The target is a thioesterase domain-containing protein from Xylariaceae, possibly a single domain of it.

Target sequence (residues written without a prefix): MHGGCISTVFDICTTFPLQMISRPGFWQYGGVSRTLNVTYLRPVRVGTTVDIECEVVHAGQRLSSLRGVMRAATTDGTEGPVLAICEHNKANTDPPAPKL

Starting antibody Fv (heavy chain H: and light chain L:, each numbered sequentially): VH: EVQLVESGAEVKKPGASVKVSCKASGYDFIFHIMHWVRQAPGQRLEWMGWIFAKIDQTKYSQKFQDRVTITRDTSASTAYMELSSLRSEDTAIYYCARNRPPDIGRVTSYTIGAFDYWGQGTLVTVSS VL: QSALTQPASVSGSPGQSITISCTGTSSDVRKYKDVSWFQQHPGKAPKLMLYDDSKRPSGVSSRFSGSKSGNTASLTISGLQAEDEADYYCSSGSRSYNVVFGGGTKLTVL

Here is the predicted structure of the unmutated complex.
């Protein structure tokens, strides 16, 4: 799998937990990336099933910090080897909140 | 007040499909994950999948992924669950349920699987 | 794939405390993090009693409490009352956002 494909997957997947905590006036539109840092540790072959664990490390009004870990999926319930890791920082792009 | 109102009971033949609707009111529909959960008579709850309406993203239980489709209409604040290739063992009450929103002040404190509001349930009966 | 295991039934007398367990397998402990508990009376939709292992939604009696140790979550009902007689389910979400329910526990109040 190409490294650009892995970084696109991380961009989307690490943003998802931020979307889950969003509301009107708080990251409603998901923001834009300021940095996306991916460390490729092992090859990811086409057709490999992976598990991606993502978390919001911090989300303020203007900036957020997200993390992702990609592992090979296993069939025995154990954690597979780490294939790649990601640190993703975003800037909020919400328009000013409407007055109440 | 938060309300989830499901469509009425259905009777279907094996091999048909059913589409159950869940109309939400009392909150901003697109910001909450909606789940579908079923319960056959006298049986345990089974999770079928969810939809996050804001981004039209779904997740399906491995058991149902080949037969279930979950969709939404954001203008109608309504989620839908369609189950195809019905069998008699699909006879069950089908619930929609809203995922409780995460606590804002806790960065890692979102909980998937905490369903704070439920629809009344839709009985789907599959019989020859 | 692993499930959450609950006892099929528990019983207690009015005024007593009872505990219902919800156990993941050791191979699943890292997949499932926050446990929720639901009460279901016959013919009714389930009601959320606890989330995030031990937090009570508004309107749920403080008689309902929760804890988790290792791969086992527990629901404790103190001051048992007749209306507590119901089925109780635990649920947990995985890191990949799948959800699983326990098999349910029938609570009988004697």

All the structures here, and every rise, fall or lack of change in binding, come from computation and have not been measured.

## Step 1: H:Phe31 and H:Tyr110

Q: The starting design is our reference, the best so far. What happens when H:Phe31 goes to Tyr in CDR-H1 and H:Tyr110 to Val in CDR-H3?

A: Predicted binding is about the same, so the reference stays. H:Tyr31 still lies against the target loop at Ser22, Arg23 and Pro24, though it no longer reaches Gln28. H:Val110 keeps the tyrosine's contacts with Met20 and Ile21. Both replacements seem to preserve enough of the original packing.

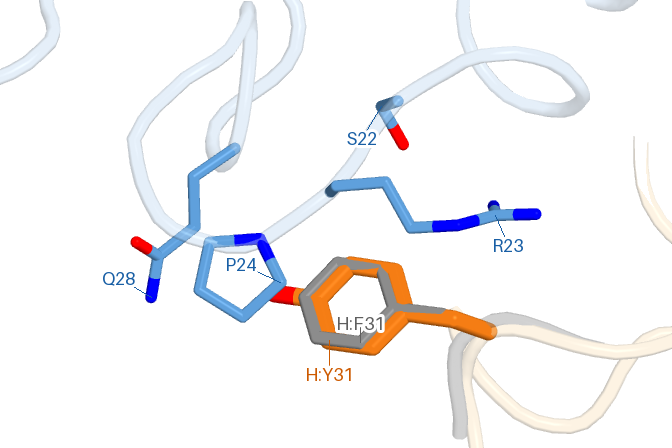
H:Phe31 to Tyr, with the old side chain in gray, the new one in orange and target Ser22, Arg23, Pro24 and Gln28 in blue. Only one of the repeated predictions is pictured each time, with dashes for its possible hydrogen bonds; the text goes by what most predictions agree on, which may be fewer bonds.

## Step 2: H:Pro102

Q: What does H:Pro102 to Met do in CDR-H3?

A: Computed binding hardly moves, and the proline stays. The methionine rests on Met20 where the proline rested on Ile21. H:Ile104 picks up Phe26, while H:Tyr110 lets go of Met20 and Ile21. It looks like an even trade of hydrophobic contacts.

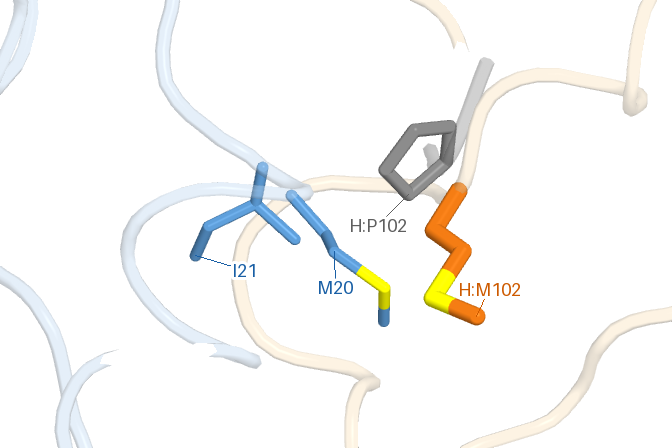
H:Pro102 to Met, beside target Met20 and Ile21.

## Step 3: H:Phe52

Q: How does the design fare with H:Phe52 to Thr in CDR-H2?

A: It is predicted to bind far more weakly, and the mutation is dropped. The phenylalanine ring spans Phe16, Gln19 and Met20 on a target helix, whereas threonine reaches only Phe16. Although H:Ile55 gains Gln19, a small polar side chain probably leaves this largely hydrophobic surface poorly covered.

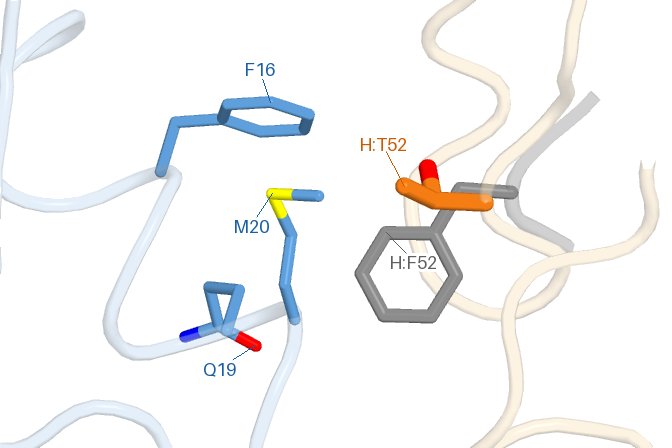
H:Phe52 to Thr, with target Phe16, Gln19 and Met20.

## Step 4: H:Asp28, H:Ile55, H:Ile104 and L:Arg30

Q: What follows from combining H:Asp28 to Arg (CDR-H1), H:Ile55 to Lys (CDR-H2), H:Ile104 to Leu (CDR-H3) and L:Arg30 to Asn (CDR-L1)?

A: Predicted binding is much weaker, so none is kept. The variant cannot be placed reliably on the target, leaving its contacts unknown. In the reference, H:Ile55 leans on Phe16 and L:Arg30 on Glu79, while H:Asp28 only grazes Pro24 and H:Ile104 has no lasting contact. Putting a charge beside the Phe16 ring is a plausible cost, but no single mutation can be blamed.

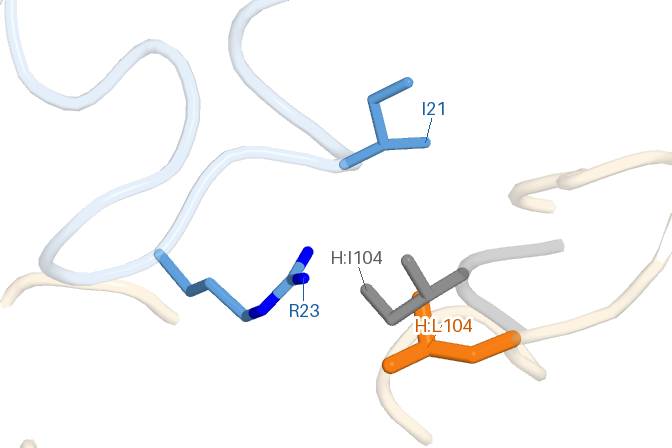
H:Ile104 to Leu near target Ile21 and Arg23, with the variant laid onto the earlier design's pose.

## Step 5: H:Pro101

Q: What is the effect of H:Pro101 to Lys in CDR-H3?

A: Computed binding goes up, and this becomes the reference. The proline had no stable contact. The lysine hydrogen-bonds to the backbone of Met20 and Ser22 and lies along Ile21 and Arg23. Backbone carbonyls are often exposed where a helix ends, which likely suits its positively charged tip.

The pose also shifts. H:Ile33 gains Phe16, H:Pro102 gains Met20 and H:Ile104 gains Phe26, while H:Tyr110 leaves Met20 and Ile21 and L:Arg95 stops packing against Glu53. Some of the benefit may come from this reseating.

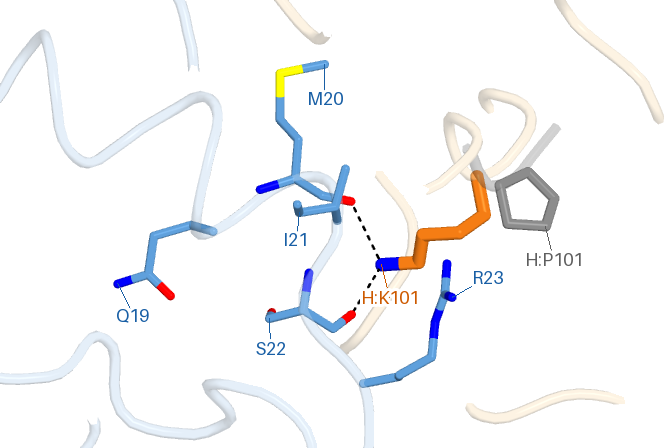
H:Pro101 to Lys, alongside target Gln19 through Arg23.

## Step 6: H:Ser109 and H:Ile112

Q: Elsewhere in CDR-H3, what comes of H:Ser109 to Gly with H:Ile112 to Pro?

A: The variant is a poorer predicted binder and is set aside. H:Ser109 hydrogen-bonds to the backbone of Cys54, in a target strand, through both its own backbone and its hydroxyl. Glycine loses that hold, and the salt bridge from H:Arg106 to Glu55 goes too. Position H:112 only brushes Met20 either way. Losing the strand pairing may be the cause, though proline could also distort the loop.

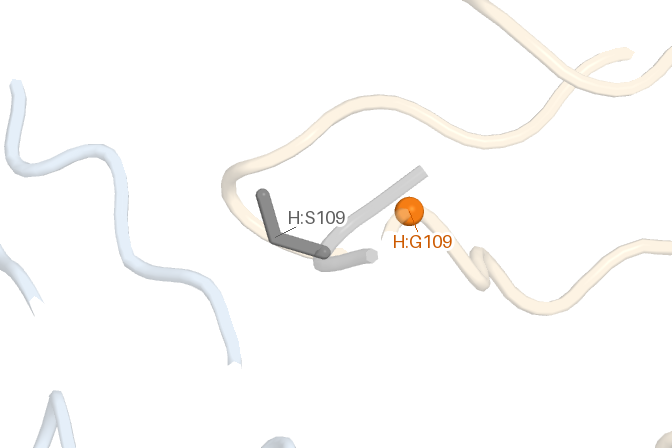
H:Ser109 to Gly, with the old binder laid onto the new pose and no target residue near enough to draw.

## Step 7: H:Ile33, H:Gly105, H:Thr111 and L:Tyr97

Q: What if H:Ile33 goes to Val (CDR-H1), H:Gly105 to Trp and H:Thr111 to Ala (CDR-H3), and L:Tyr97 to Arg (CDR-L3)?

A: Predicted binding is essentially unchanged, and the reference stands. H:Val33 retreats from Phe16 and only skims Met20. L:Arg97 keeps Phe16 but loses the tyrosine's contact with Pro17 and its hydrogen bond to the Cys13 backbone. H:Trp105 finds no steady partner. Meanwhile H:Ala111 and H:Ile112 settle onto Met20, so gains and losses may cancel.

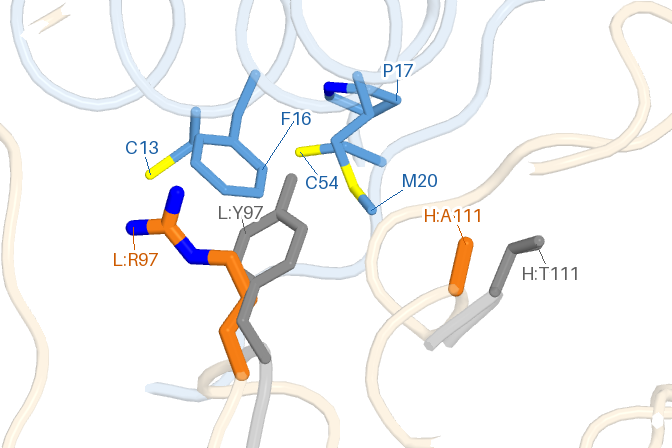
L:Tyr97 to Arg and H:Thr111 to Ala, with target Cys13, Phe16, Pro17, Met20 and Cys54.

## Step 8: H:Phe31 and H:Thr108

Q: How do H:Phe31 to Val in CDR-H1 and H:Thr108 to Val in CDR-H3 play out together?

A: The design is less likely to bind, by the model, so both are discarded. H:Val31 gives up the ring's packing on Ser22, Arg23, Pro24 and Gln28. H:Val108 trades Glu55 for Pro17, Met20 and a backbone hydrogen bond with Cys54, and H:Arg106 loses its salt bridge to Glu55. Since tyrosine was tolerated in step 1, H:31 may need a broad aromatic face, although neither step tests it alone.

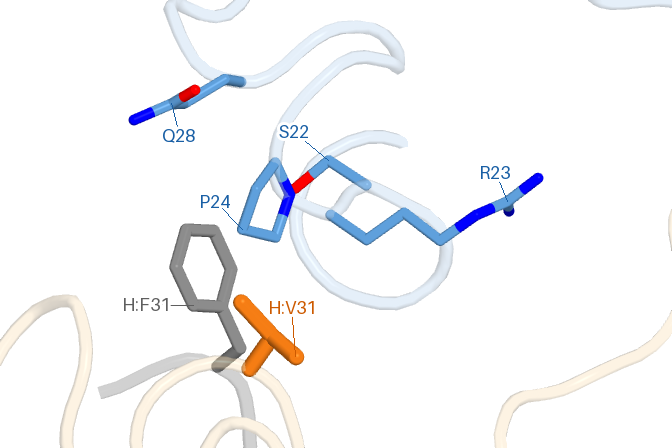
H:Phe31 to Val, next to target Ser22, Arg23, Pro24 and Gln28.

## Step 9: H:Lys54 and H:Thr111

Q: What results from H:Lys54 to Ser in CDR-H2 with H:Thr111 to Asp in CDR-H3?

A: Computed binding goes down, and the reference is retained. H:Lys54 hydrogen-bonds to Gln19, Ser22 and the Gln28 backbone, a network that serine appears too short to reach. Position H:111 remains at the fringe of Met20. The lost hydrogen bonds are the visible explanation, but an acid near that hydrophobic residue could add to the cost.

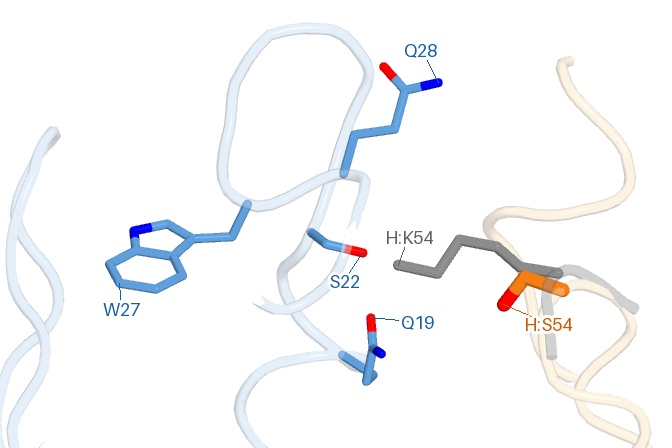
H:Lys54 to Ser, with target Gln19, Ser22, Trp27 and Gln28.

## Step 10: H:Tyr110

Q: What does H:Tyr110 to Ile bring to CDR-H3?

A: The design is neither a better nor a poorer predicted binder, so tyrosine remains. In the current pose it lies against Glu53, whereas isoleucine turns to Pro17 and Met20. That new packing is apparently offset as H:Val107 leaves Pro17, H:Thr108 leaves Glu55 and H:Ile33 leaves Phe16. Together with the valine of step 1, this suggests that H:110 does not need a ring.

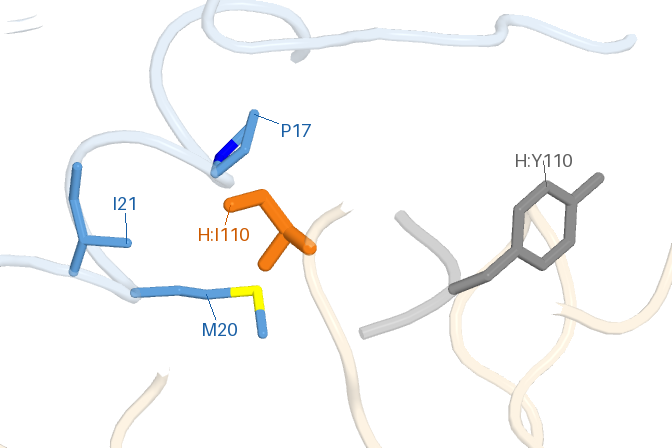
H:Tyr110 to Ile near target Pro17, Met20 and Ile21, with the old binder laid onto the new pose.

## Step 11: L:Ser96 and L:Tyr97

Q: In CDR-L3, what happens with L:Ser96 to Asn and L:Tyr97 to Phe?

A: The variant is predicted to bind more tightly and takes over as the reference. The serine sat just at the edge of a target strand. Asparagine, with its longer reach and amide group, hydrogen-bonds to Asp51 and to the backbone of Val50 and Ile52. L:Phe97 keeps Phe16 and Pro17 but lacks the hydroxyl that bonded to the Cys13 backbone. The new strand contacts are a likely source of the gain, though the mutations are not separated.

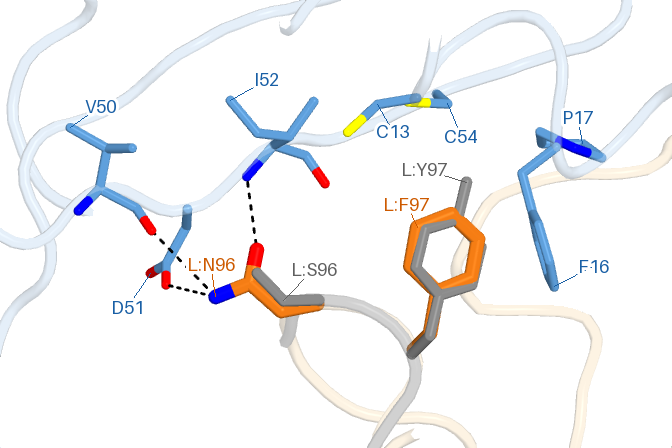
L:Tyr97 to Phe and L:Ser96 to Asn, with target Cys13, Phe16, Pro17, Val50, Asp51, Ile52 and Cys54.

## Step 12: H:Ser109 and L:Asn96

Q: What about H:Ser109 to Ile in CDR-H3 with L:Asn96 to Ser in CDR-L3?

A: Predicted binding is weaker, and neither is carried forward. H:Ile109 loses the hydrogen bonds to Cys54, and L:Ser96 loses those to Val50, Asp51 and Ile52. Both holds on the strand vanish together, so their shares of the loss are unknown. With step 6, this hints that serine's small size and hydroxyl suit H:109.

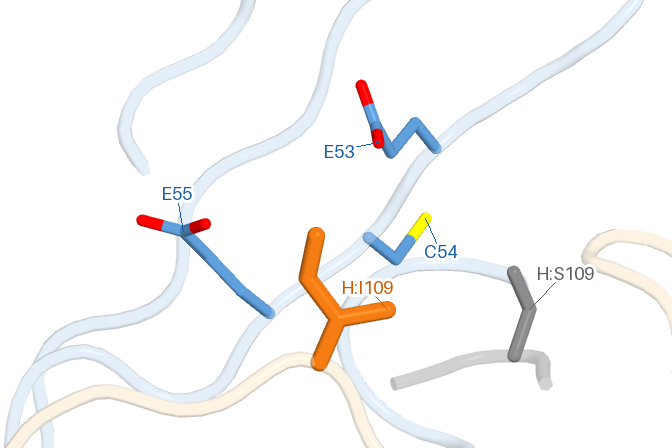
H:Ser109 to Ile beside target Glu53, Cys54 and Glu55, with the old binder laid onto the new pose.

## Step 13: H:Gly105

Q: How does H:Gly105 to Arg in CDR-H3 affect the design?

A: Computed binding stays level, and the glycine is kept. It lightly touches Val56, while arginine, like tryptophan in step 7, makes no lasting contact. Side chains here probably point away from the target.

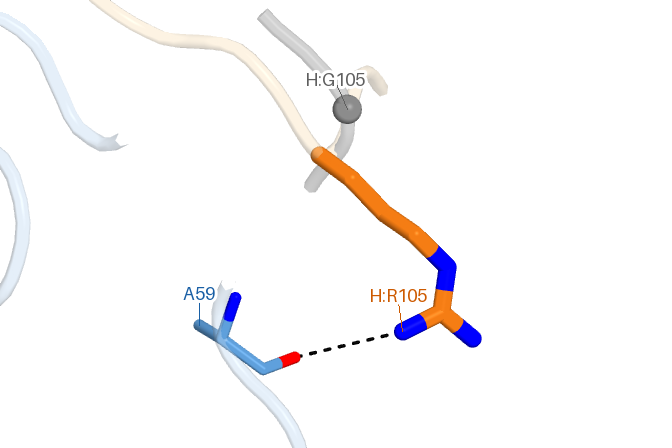
H:Gly105 to Arg, near target Ala59.

## Step 14: H:Ile104

Q: And H:Ile104 to Glu, next door in CDR-H3?

A: Predicted binding is much as before, leaving the reference in place. Glutamate keeps the contact with Phe26 and adds a salt bridge to Arg23. The contacts alone do not explain why nothing is gained; perhaps stripping water from the charges costs as much as pairing them returns.

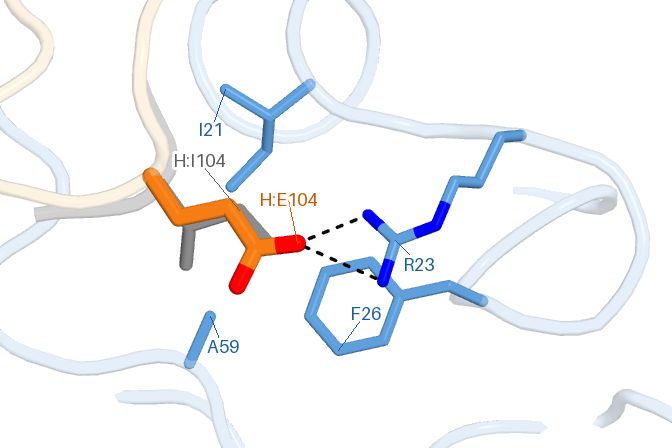
H:Ile104 to Glu, with target Ile21, Arg23, Phe26 and Ala59.

## Step 15: H:Ile33, H:Ile104, H:Gly113 and L:Arg95

Q: What comes of joining H:Ile33 to Val (CDR-H1), H:Ile104 to Glu and H:Gly113 to Ala (CDR-H3), and L:Arg95 to Thr (CDR-L3)?

A: This is a better predicted binder, and all are carried into the new reference. H:Val33 holds on to Phe16 and Met20, H:Glu104 bridges to Arg23 and lies on Ile21 and Phe26, and H:Ala113 stays out of contact. L:Thr95 replaces the arginine's salt bridge to Asp51 with a hydrogen bond and releases Gly77 and Thr78. L:Ser27 and L:Asp28 now pair with the Gly77 backbone, so the shorter side chain may make room for CDR-L1. H:Glu104 alone changed little, but the credit cannot be assigned to any one mutation.

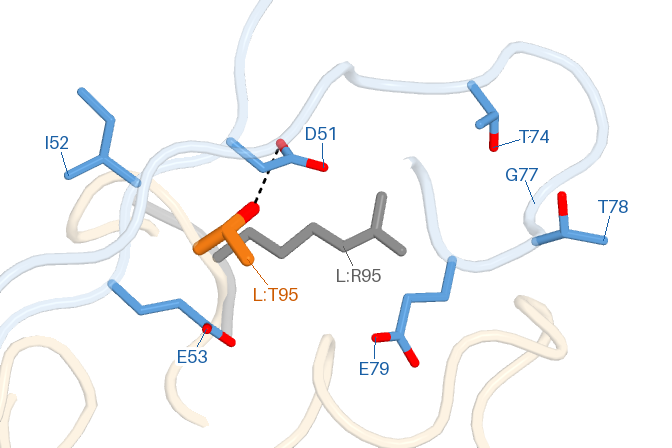
L:Arg95 to Thr, with target Asp51, Ile52, Glu53, Thr74, Gly77, Thr78 and Glu79.

## What this target wants

The design from step 15 is the best overall. It is predicted to bind far more tightly than the start, with a confidently modelled interface. It carries H:Ile33 to Val, H:Pro101 to Lys, H:Ile104 to Glu, H:Gly113 to Ala, L:Arg95 to Thr, L:Ser96 to Asn and L:Tyr97 to Phe.

Final sequence: VH: EVQLVESGAEVKKPGASVKVSCKASGYDFIFHVMHWVRQAPGQRLEWMGWIFAKIDQTKYSQKFQDRVTITRDTSASTAYMELSSLRSEDTAIYYCARNRKPDEGRVTSYTIAAFDYWGQGTLVTVSS VL: QSALTQPASVSGSPGQSITISCTGTSSDVRKYKDVSWFQQHPGKAPKLMLYDDSKRPSGVSSRFSGSKSGNTASLTISGLQAEDEADYYCSSGSTNFNVVFGGGTKLTVL

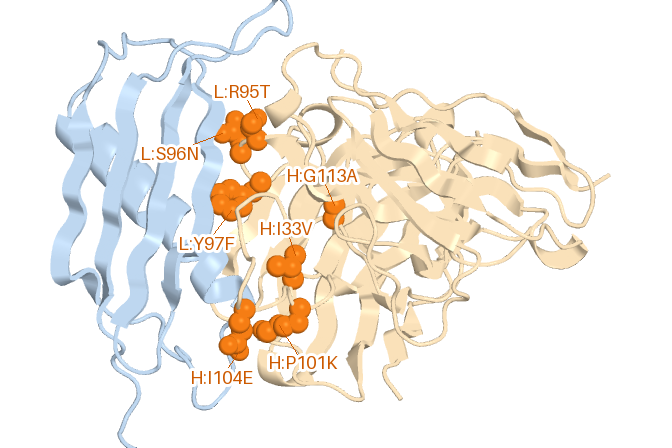
The whole final complex, with the target in pale blue, the binder in pale orange and side chains that differ from the start as orange spheres.

The predictions favor hydrophobic cover for target Phe16, Pro17, Met20 and Ile21, supplied by the rings of H:Trp50, H:Phe52 and L:Phe97 along with H:Val33, H:Ile55, H:Pro102 and H:Val107. Where that helix runs into a loop, they favor long hydrogen-bond donors, H:Lys101 and H:Lys54, and an aromatic at H:31 against Ser22 to Pro24. Along the strand from Val50 to Cys54, they favor compact polar residues: H:Ser109, L:Asn96 and perhaps L:Thr95.

The clearest thing to avoid is trading the ring at H:52 for a small polar group. Shrinking H:31 or H:54, replacing H:Ser109 and putting lysine at H:55 also accompany weaker predicted binding, though only in combinations. Positions H:102, H:104, H:105 and H:110 accept the single replacements tried with little computed effect, so extra bulk or an added salt bridge does not by itself promise a gain.